# Side-chain substitutions in a minibinder against a Bacillales CRM domain

The binder covered a surface of the target formed by one face of a helix, a neighbouring strand and the loops at either end of that strand. The target was a CRM domain-containing protein from Bacillales, and the binder was a helical miniprotein of 68 residues. All structures were modelled, and every binding effect reported here was computed rather than measured.

Target sequence: MLTATQKRFLRKEAHNIQPIFQVGKGSVSPNLIIQVKEALEARELIKISILQNCEEDKQTVAEKISSRTGADIVQVIGRTIILYKTSVNKQQIKLP

Starting binder sequence: GEEEEFSEEQREFLRELFRLALNRVRRLAERGGEEEAREAMEEFRDNFGEYFEALLRREGLEEEEEED

Predicted complex (target, then binder):
Amino acid sequence: MLTATQKRFLRKEAHNIQPIFQVGKGSVSPNLIIQVKEALEARELIKISILQNCEEDKQTVAEKISSRTGADIVQVIGRTIILYKTSVNKQQIKLP
Amino acid sequence: GEEEEFSEEQREFLRELFRLALNRVRRLAERGGEEEAREAMEEFRDNFGEYFEALLRREGLEEEEEED
């Protein structure tokens, strides 16, 4: 579980990261989970945008993705979810 | 805000993710699951959204022939 200091650090690191996945009407699918897992292993910190046609609550979407990928939720703000998971093979981010 | 260009690192990242996703679609098609492969490709486009379109044009990859 990330500490408050670690979350603050990661939010700052994520400032320049563009979202790479969109969650829409299909919400959280098995294929999305696979893709998110692969992305987290490659880069550890990613953003996901939630489209307006997604009917699920953004916090629920974030929790589903977090639990199914093992990622920590850094922030859920506006229509953006920021996730972190340390890479097994390619650790790049040093947490405070 | 400002228009952000894809950095070299971000392009490599997306390329790797696309390669992995396309390999999964190809495997589905090879197993005789053509409809399943098409659905996976549609989901892949939906999950990446506009970033998928931008990367395909940049890499010189052709979209399927589905024009209006």

Each variant was built on, and compared with, the current lead, the best design up to that point.

## 1. Arg24 to Asp

Arg24, in the binder's first helix, lay against target Ile34. Predicted binding with Asp was worse than that of the starting design. No reliable bound arrangement emerged, possibly because a short acidic side chain suited neither Ile34 nor nearby target Glu38.

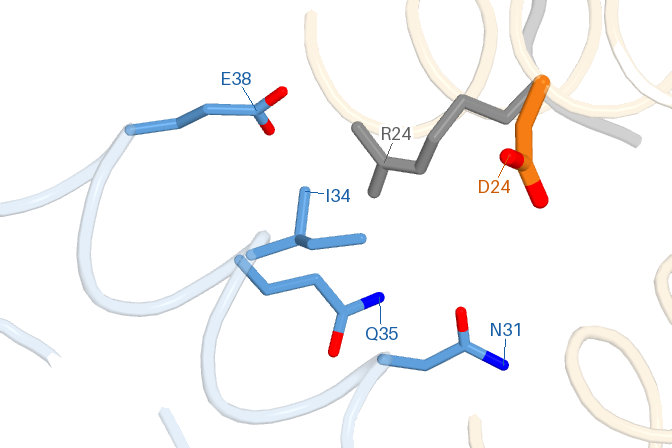
Arg24 to Asp, overlaid on the earlier pose near target Ile34 and Glu38, with the old side chain gray, the new one orange and target residues blue. The close-ups each come from a single predicted structure, whose polar contacts are dashed; some don't hold up in repeat predictions, and the text doesn't count them.

## 2. Asn47 to Arg, Glu50 to Ala and Tyr51 to Met

Binder Asn47 paired with the backbone of target Gln22, touched Leu32 and hydrogen-bonded to Gln35. Binder Glu50 grazed Gln22, while Tyr51 covered target Pro19 and Ile20 and bonded to the Pro19 backbone. The variant was predicted to lower affinity. Its placement was uncertain, and no single substitution could be blamed.

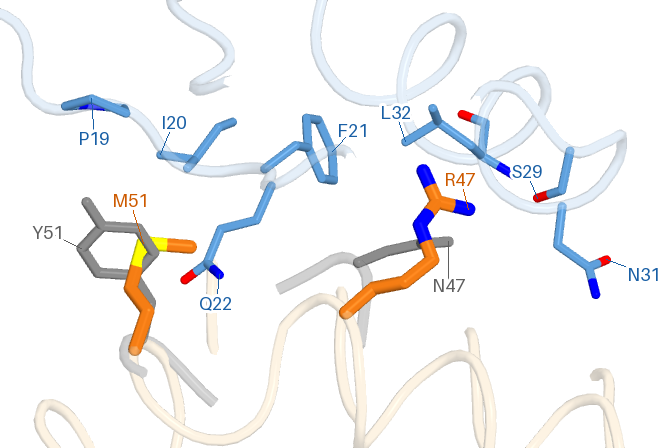
Asn47 to Arg and Tyr51 to Met, overlaid on the earlier pose near target Pro19, Ile20 and Gln22.

## 3. Phe13 to Leu

Phe13, in the binder's first helix, contacted target Ile20, Ala39, Ala42, Arg43 and Ile46. With Leu, predicted binding rose, and the variant became the current lead. Leu retained Ile20, Ala39 and Arg43, while binder Phe6, Gln10 and Glu12 gained contacts. The smaller hydrophobic side chain may have let the helix settle more closely.

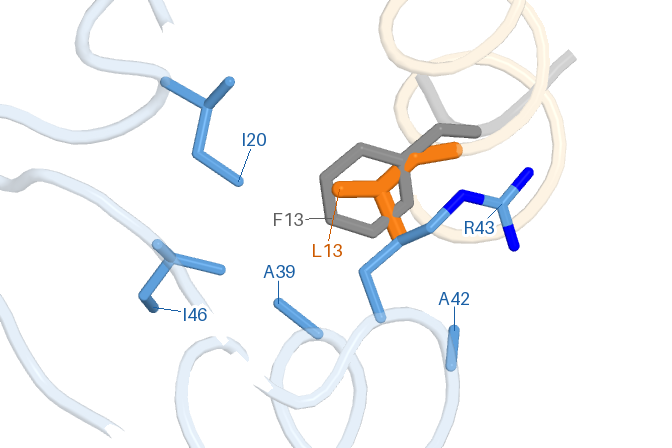
Phe13 to Leu beside target Ile20, Ala39 and Arg43.

## 4. Glu2 to Asp

Glu2, at the binder's N-terminus, had no persistent target contact. Modelled binding with Asp was on par with that of the current lead, which was retained. Asp likewise stayed clear of the target.

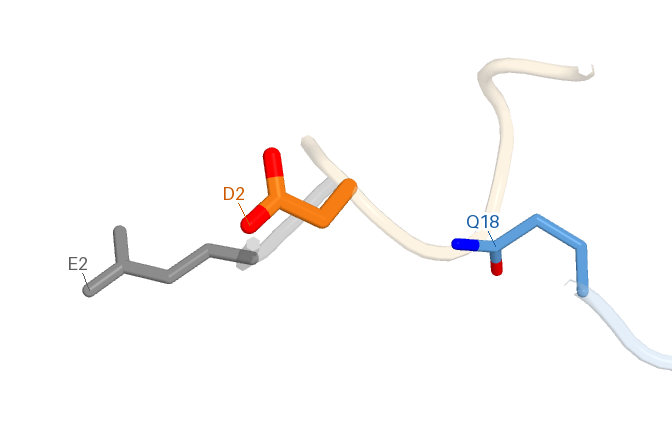
Glu2 to Asp, shown with target Gln18.

## 5. Phe44 to Leu, Asp46 to Glu and Phe48 to Tyr

In the binder's second helix, Phe44 rested on target Asn31 and Gln35, the Asp46 backbone bonded to Gln22, and Phe48 lay against Phe21. The variant was predicted to enhance affinity, and all three substitutions were carried forward.

Leu44 only brushed Gln35, but the longer Glu46 hydrogen-bonded to the backbone of target Gly24, Lys25 and Gly26. Tyr48 kept Phe21 and added a hydrogen bond to Gln35. Either gain might have helped, although neither was isolated.

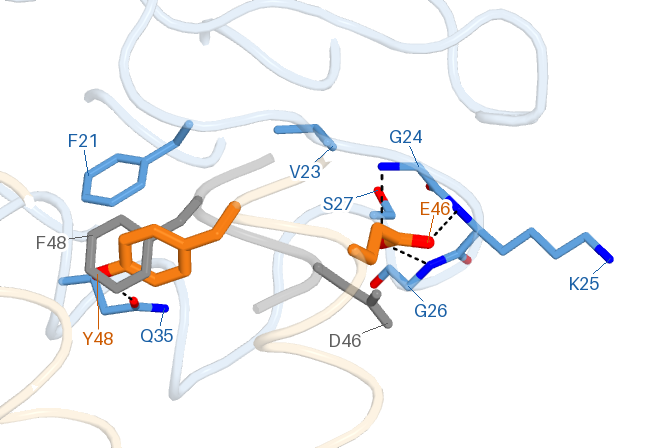
Asp46 to Glu and Phe48 to Tyr beside target Phe21, Gly24 to Gly26 and Gln35.

## 6. Gly49 to Leu

Gly49, in a binder loop, scarcely met target Gln22. With Leu, predicted binding fell below that of the current lead. Leu did reach target Gln22 and Leu51, so the loop perhaps needed a backbone geometry that glycine adopts more easily.

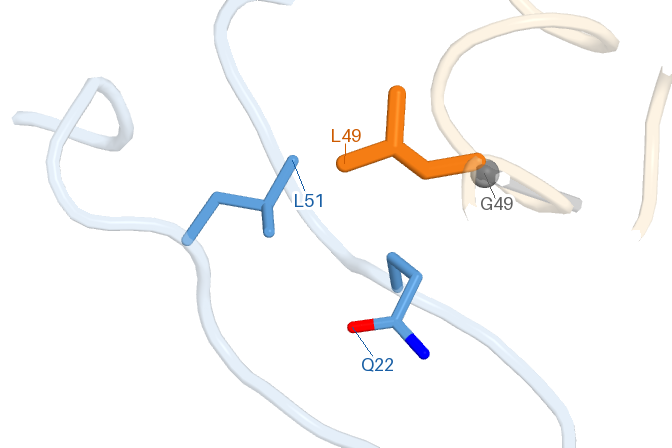
Gly49 to Leu beside target Gln22 and Leu51.

## 7. Leu13 to Val, Leu17 to Ile and Glu50 to Asp

Binder Leu13 touched target Arg43, Leu17 sat against Phe21, Glu38 and Ala39, and Glu50 skimmed Gln22. Computed binding was worse than that of the current lead. Val13 added target Ala42 and Ile17 added Gln35, while Asp50 remained marginal, so the contacts offered no explanation. Both β-branched residues may have been less favourable than leucine in the binder's helix.

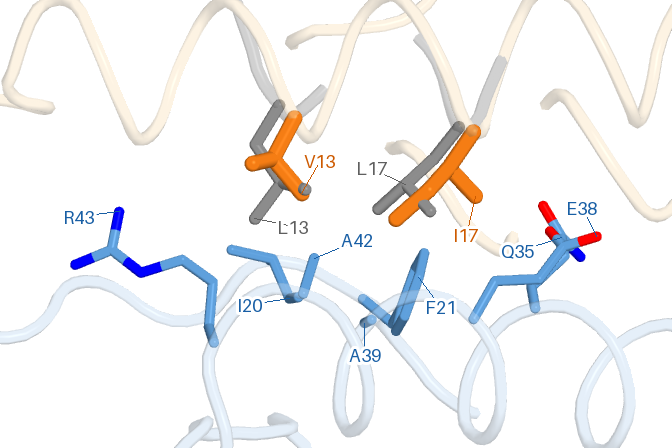
Leu13 to Val and Leu17 to Ile beside target Phe21, Ala39 and Ala42.

## 8. Glu9 to Tyr, Gln10 to Tyr and Glu43 to His

Binder Glu9 formed a salt bridge with target Arg43, Gln10 lightly touched Ile17, Gln18 and Arg43, and binder Glu43 hydrogen-bonded to Ser29 and Asn31. The variant was predicted to preserve affinity and was not adopted. Tyr9 leaned on target Arg43, Tyr10 met Ile20 and bonded to the Pro19 backbone, and His43 touched Ser29. These gains may have offset the lost polar interactions.

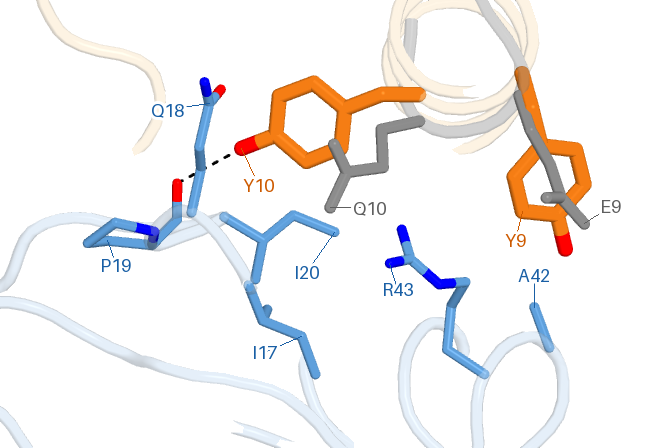
Glu9 to Tyr and Gln10 to Tyr beside target Pro19, Ile20 and Arg43.

## 9. Leu14 to Gln

Leu14, in the binder's first helix, rested against target Ile20. With Gln, predicted binding went up, giving a new lead. Gln kept that contact, and binder Gln10 gained hydrogen bonds to target Arg43 and the backbone of Gln18 and Pro19. A polar side chain may have been better suited to a site bordering exposed backbone.

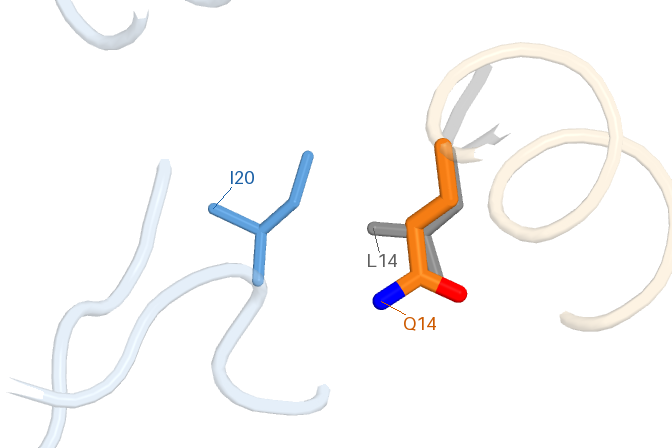
Leu14 to Gln beside target Ile20.

## 10. Leu20 to Arg

Binder Leu20 made only glancing contact with target Glu38. Predicted binding with Arg matched that of the current lead, which stayed in place. Arg formed a salt bridge with Glu38, but exposed ion pairs compete with water, which may explain the lack of benefit.

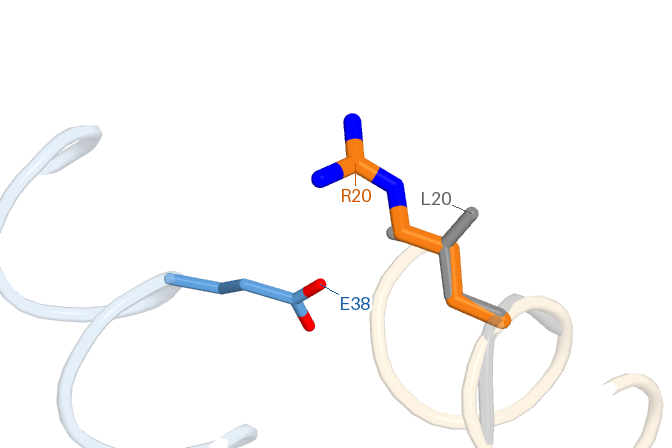
Leu20 to Arg beside target Glu38.

## 11. Glu9 to Asp

In the current lead, binder Glu9 had no stable target contact. The Asp variant was computed to preserve affinity and was set aside. Asp formed a salt bridge with target Arg43, but binder Gln10 lost its bond to that residue, suggesting an even exchange.

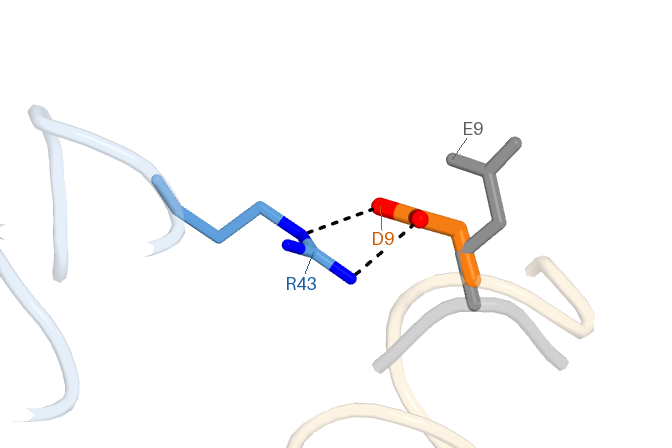
Glu9 to Asp beside target Arg43.

## 12. Leu13 to Ile, Leu17 to Phe and Leu44 to Phe

Binder Leu13 contacted target Ile20, Ala42 and Arg43, Leu17 met Phe21, Glu38 and Ala39, and Leu44 grazed Gln35. Predicted binding fell far below that of the current lead. Ile13 kept only Arg43, Phe17 left target Phe21 for Ile20 and Ala42, and Phe44 reached Asn31 and Gln35. Crowding may have displaced the first helix, although the substitutions could not be separated here.

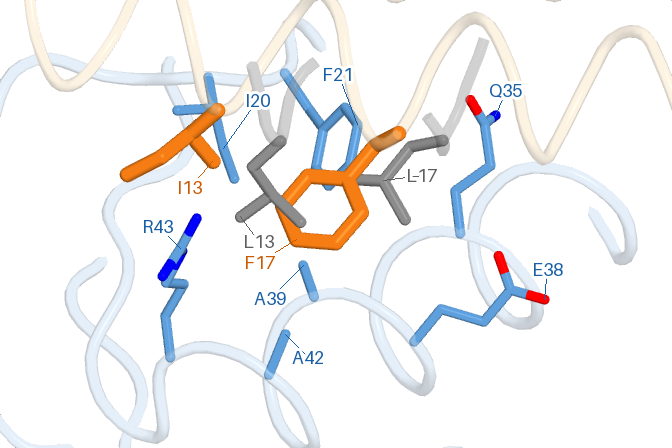
Leu13 to Ile and Leu17 to Phe beside target Ile20, Phe21 and Ala42.

## 13. Ser7 to Thr, Asn47 to Phe and Tyr48 to Thr

Binder Ser7 brushed target Gln18, Asn47 bonded to the Gln22 backbone, and Tyr48 engaged Phe21 and Gln35. Modelled binding was far worse than that of the current lead. Thr7 made no lasting contact. Phe47 spread over target Phe21, Asn31, Leu32 and Gln35 but kept only its main-chain bond to Gln22, while Thr48 retained Phe21 and lost Gln35. The added packing apparently could not replace the missing hydrogen bonds.

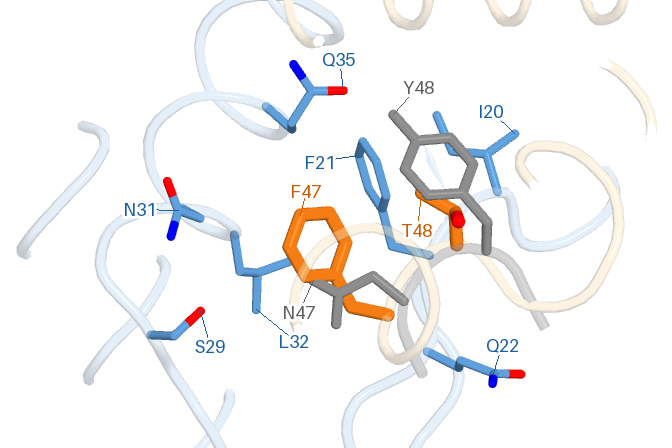
Asn47 to Phe and Tyr48 to Thr beside target Phe21, Gln22 and Gln35.

## 14. Leu20 to Tyr

Binder Leu20 lay at the fringe of target Glu38. The Tyr variant was predicted to lower affinity. The ring settled against Glu38, but binder Gln10, Leu13 and Glu46 each lost a contact, suggesting that rigid bulk shifted the binder where flexible Arg had been accommodated.

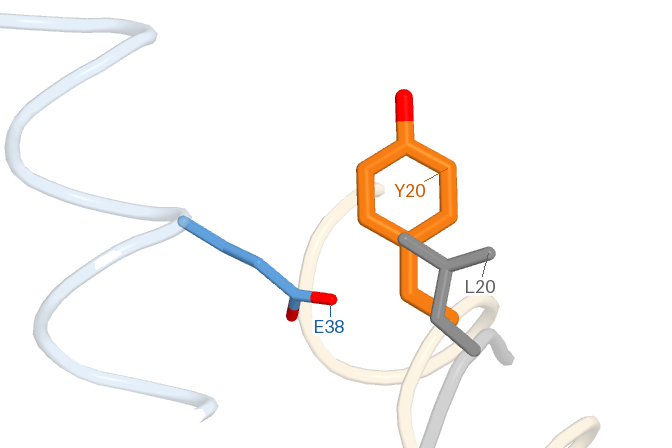
Leu20 to Tyr beside target Glu38.

## 15. Leu17 to Phe

Binder Leu17 nestled among target Phe21, Glu38 and Ala39. With Phe alone, predicted binding dropped sharply, and no dependable model of the complex was obtained. The ring was probably too large for this site, and it could have accounted for the predicted loss in variant 12.

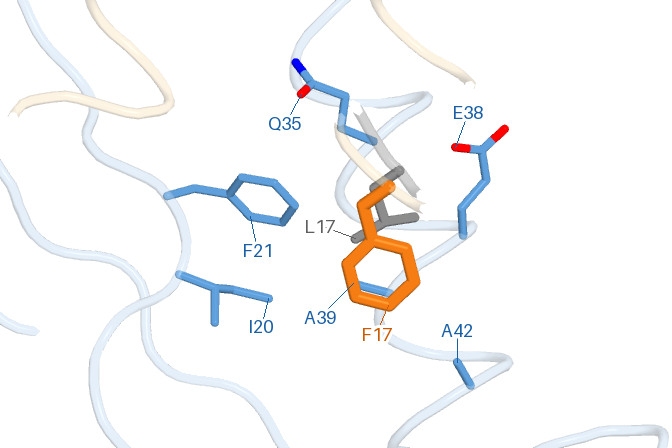
Leu17 to Phe beside target Phe21, Glu38 and Ala39.

## 16. Tyr48 to Arg

Binder Tyr48 lay against target Phe21 and Gln35 and hydrogen-bonded to the latter. Predicted binding with Arg was worse than that of the current lead. Arg kept Phe21 and the hydrogen bond but no longer packed against Gln35, suggesting that the ring's shape mattered as well as its hydroxyl.

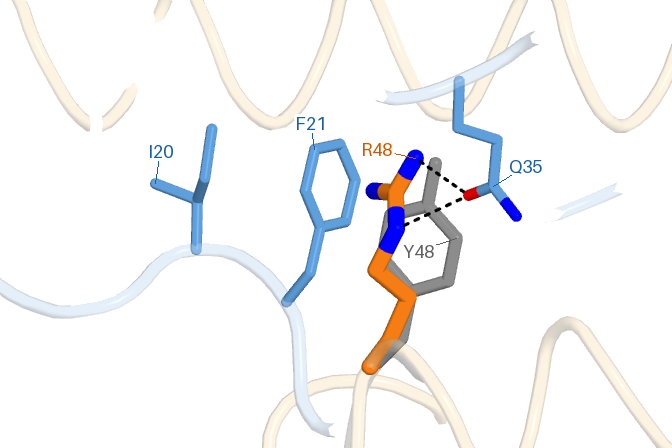
Tyr48 to Arg beside target Phe21 and Gln35.

## 17. Gln10 to Thr

Binder Gln10 hydrogen-bonded to target Arg43 and the backbone of Gln18 and Pro19. The Thr variant was predicted to enhance affinity and became the current lead. Thr gave up those bonds and fitted against Gln18 and Ile20, while binder Leu13 regained target Ala39. Compact packing may have outweighed bonds made by a flexible side chain.

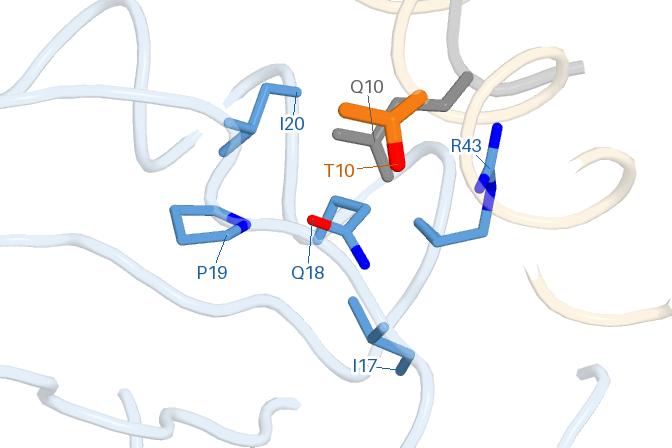
Gln10 to Thr beside target Gln18, Pro19 and Ile20.

## 18. Glu2 to Asp

In the new lead, binder Glu2 just reached target Asn16. With Asp, predicted binding was unchanged, and Glu was retained. Asp made no regular contact, again suggesting a peripheral position.

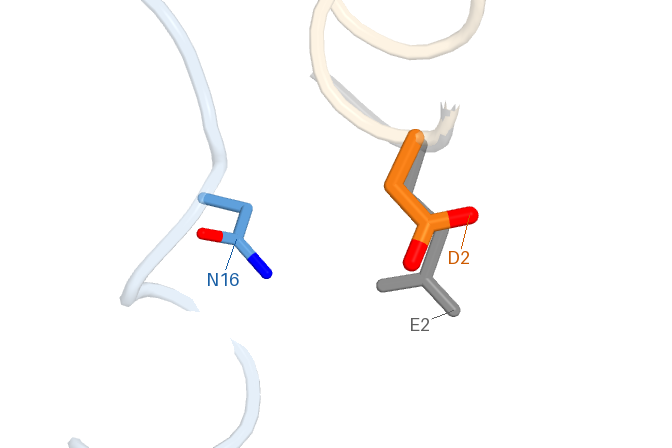
Glu2 to Asp, shown with target Asn16.

## The final design and the preferences of the target

Variant 17 was the best design overall, with a confidently modelled interface and predicted binding far better than at the start. It carried Gln10 to Thr, Phe13 to Leu, Leu14 to Gln, Phe44 to Leu, Asp46 to Glu and Phe48 to Tyr.

Final binder sequence: GEEEEFSEETRELQRELFRLALNRVRRLAERGGEEEAREAMEELRENYGEYFEALLRREGLEEEEEED

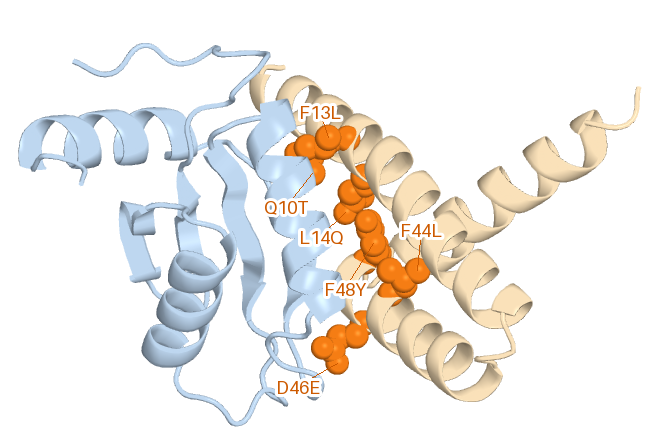
The final complex, with the target pale blue, the binder pale orange and side chains differing from the start as orange spheres.

Along the binder's first helix, the predictions favoured moderately sized side chains. Leu13 and Leu17 covered the patch formed by target Ile20, Phe21 and Ala39, with compact Thr10 and polar Gln14 alongside. In the final model, Gln14 also bonded to the Ile20 backbone, and binder Arg24 paired with target Glu38.

In the second helix, the favoured designs combined Glu46 against the backbone of target Gly24 to Gly26, Asn47 along Gln22, and Tyr48 against Phe21 and Gln35. The evidence for positions 46 and 47 came only from combined substitutions.

Binder position 2 was tolerant, and new salt bridges from positions 9 and 20 brought no predicted gain. The predictions argued against Phe at binder positions 13 and especially 17, Tyr at 20, Asp at 24, Arg at 48 and Leu in place of Gly49.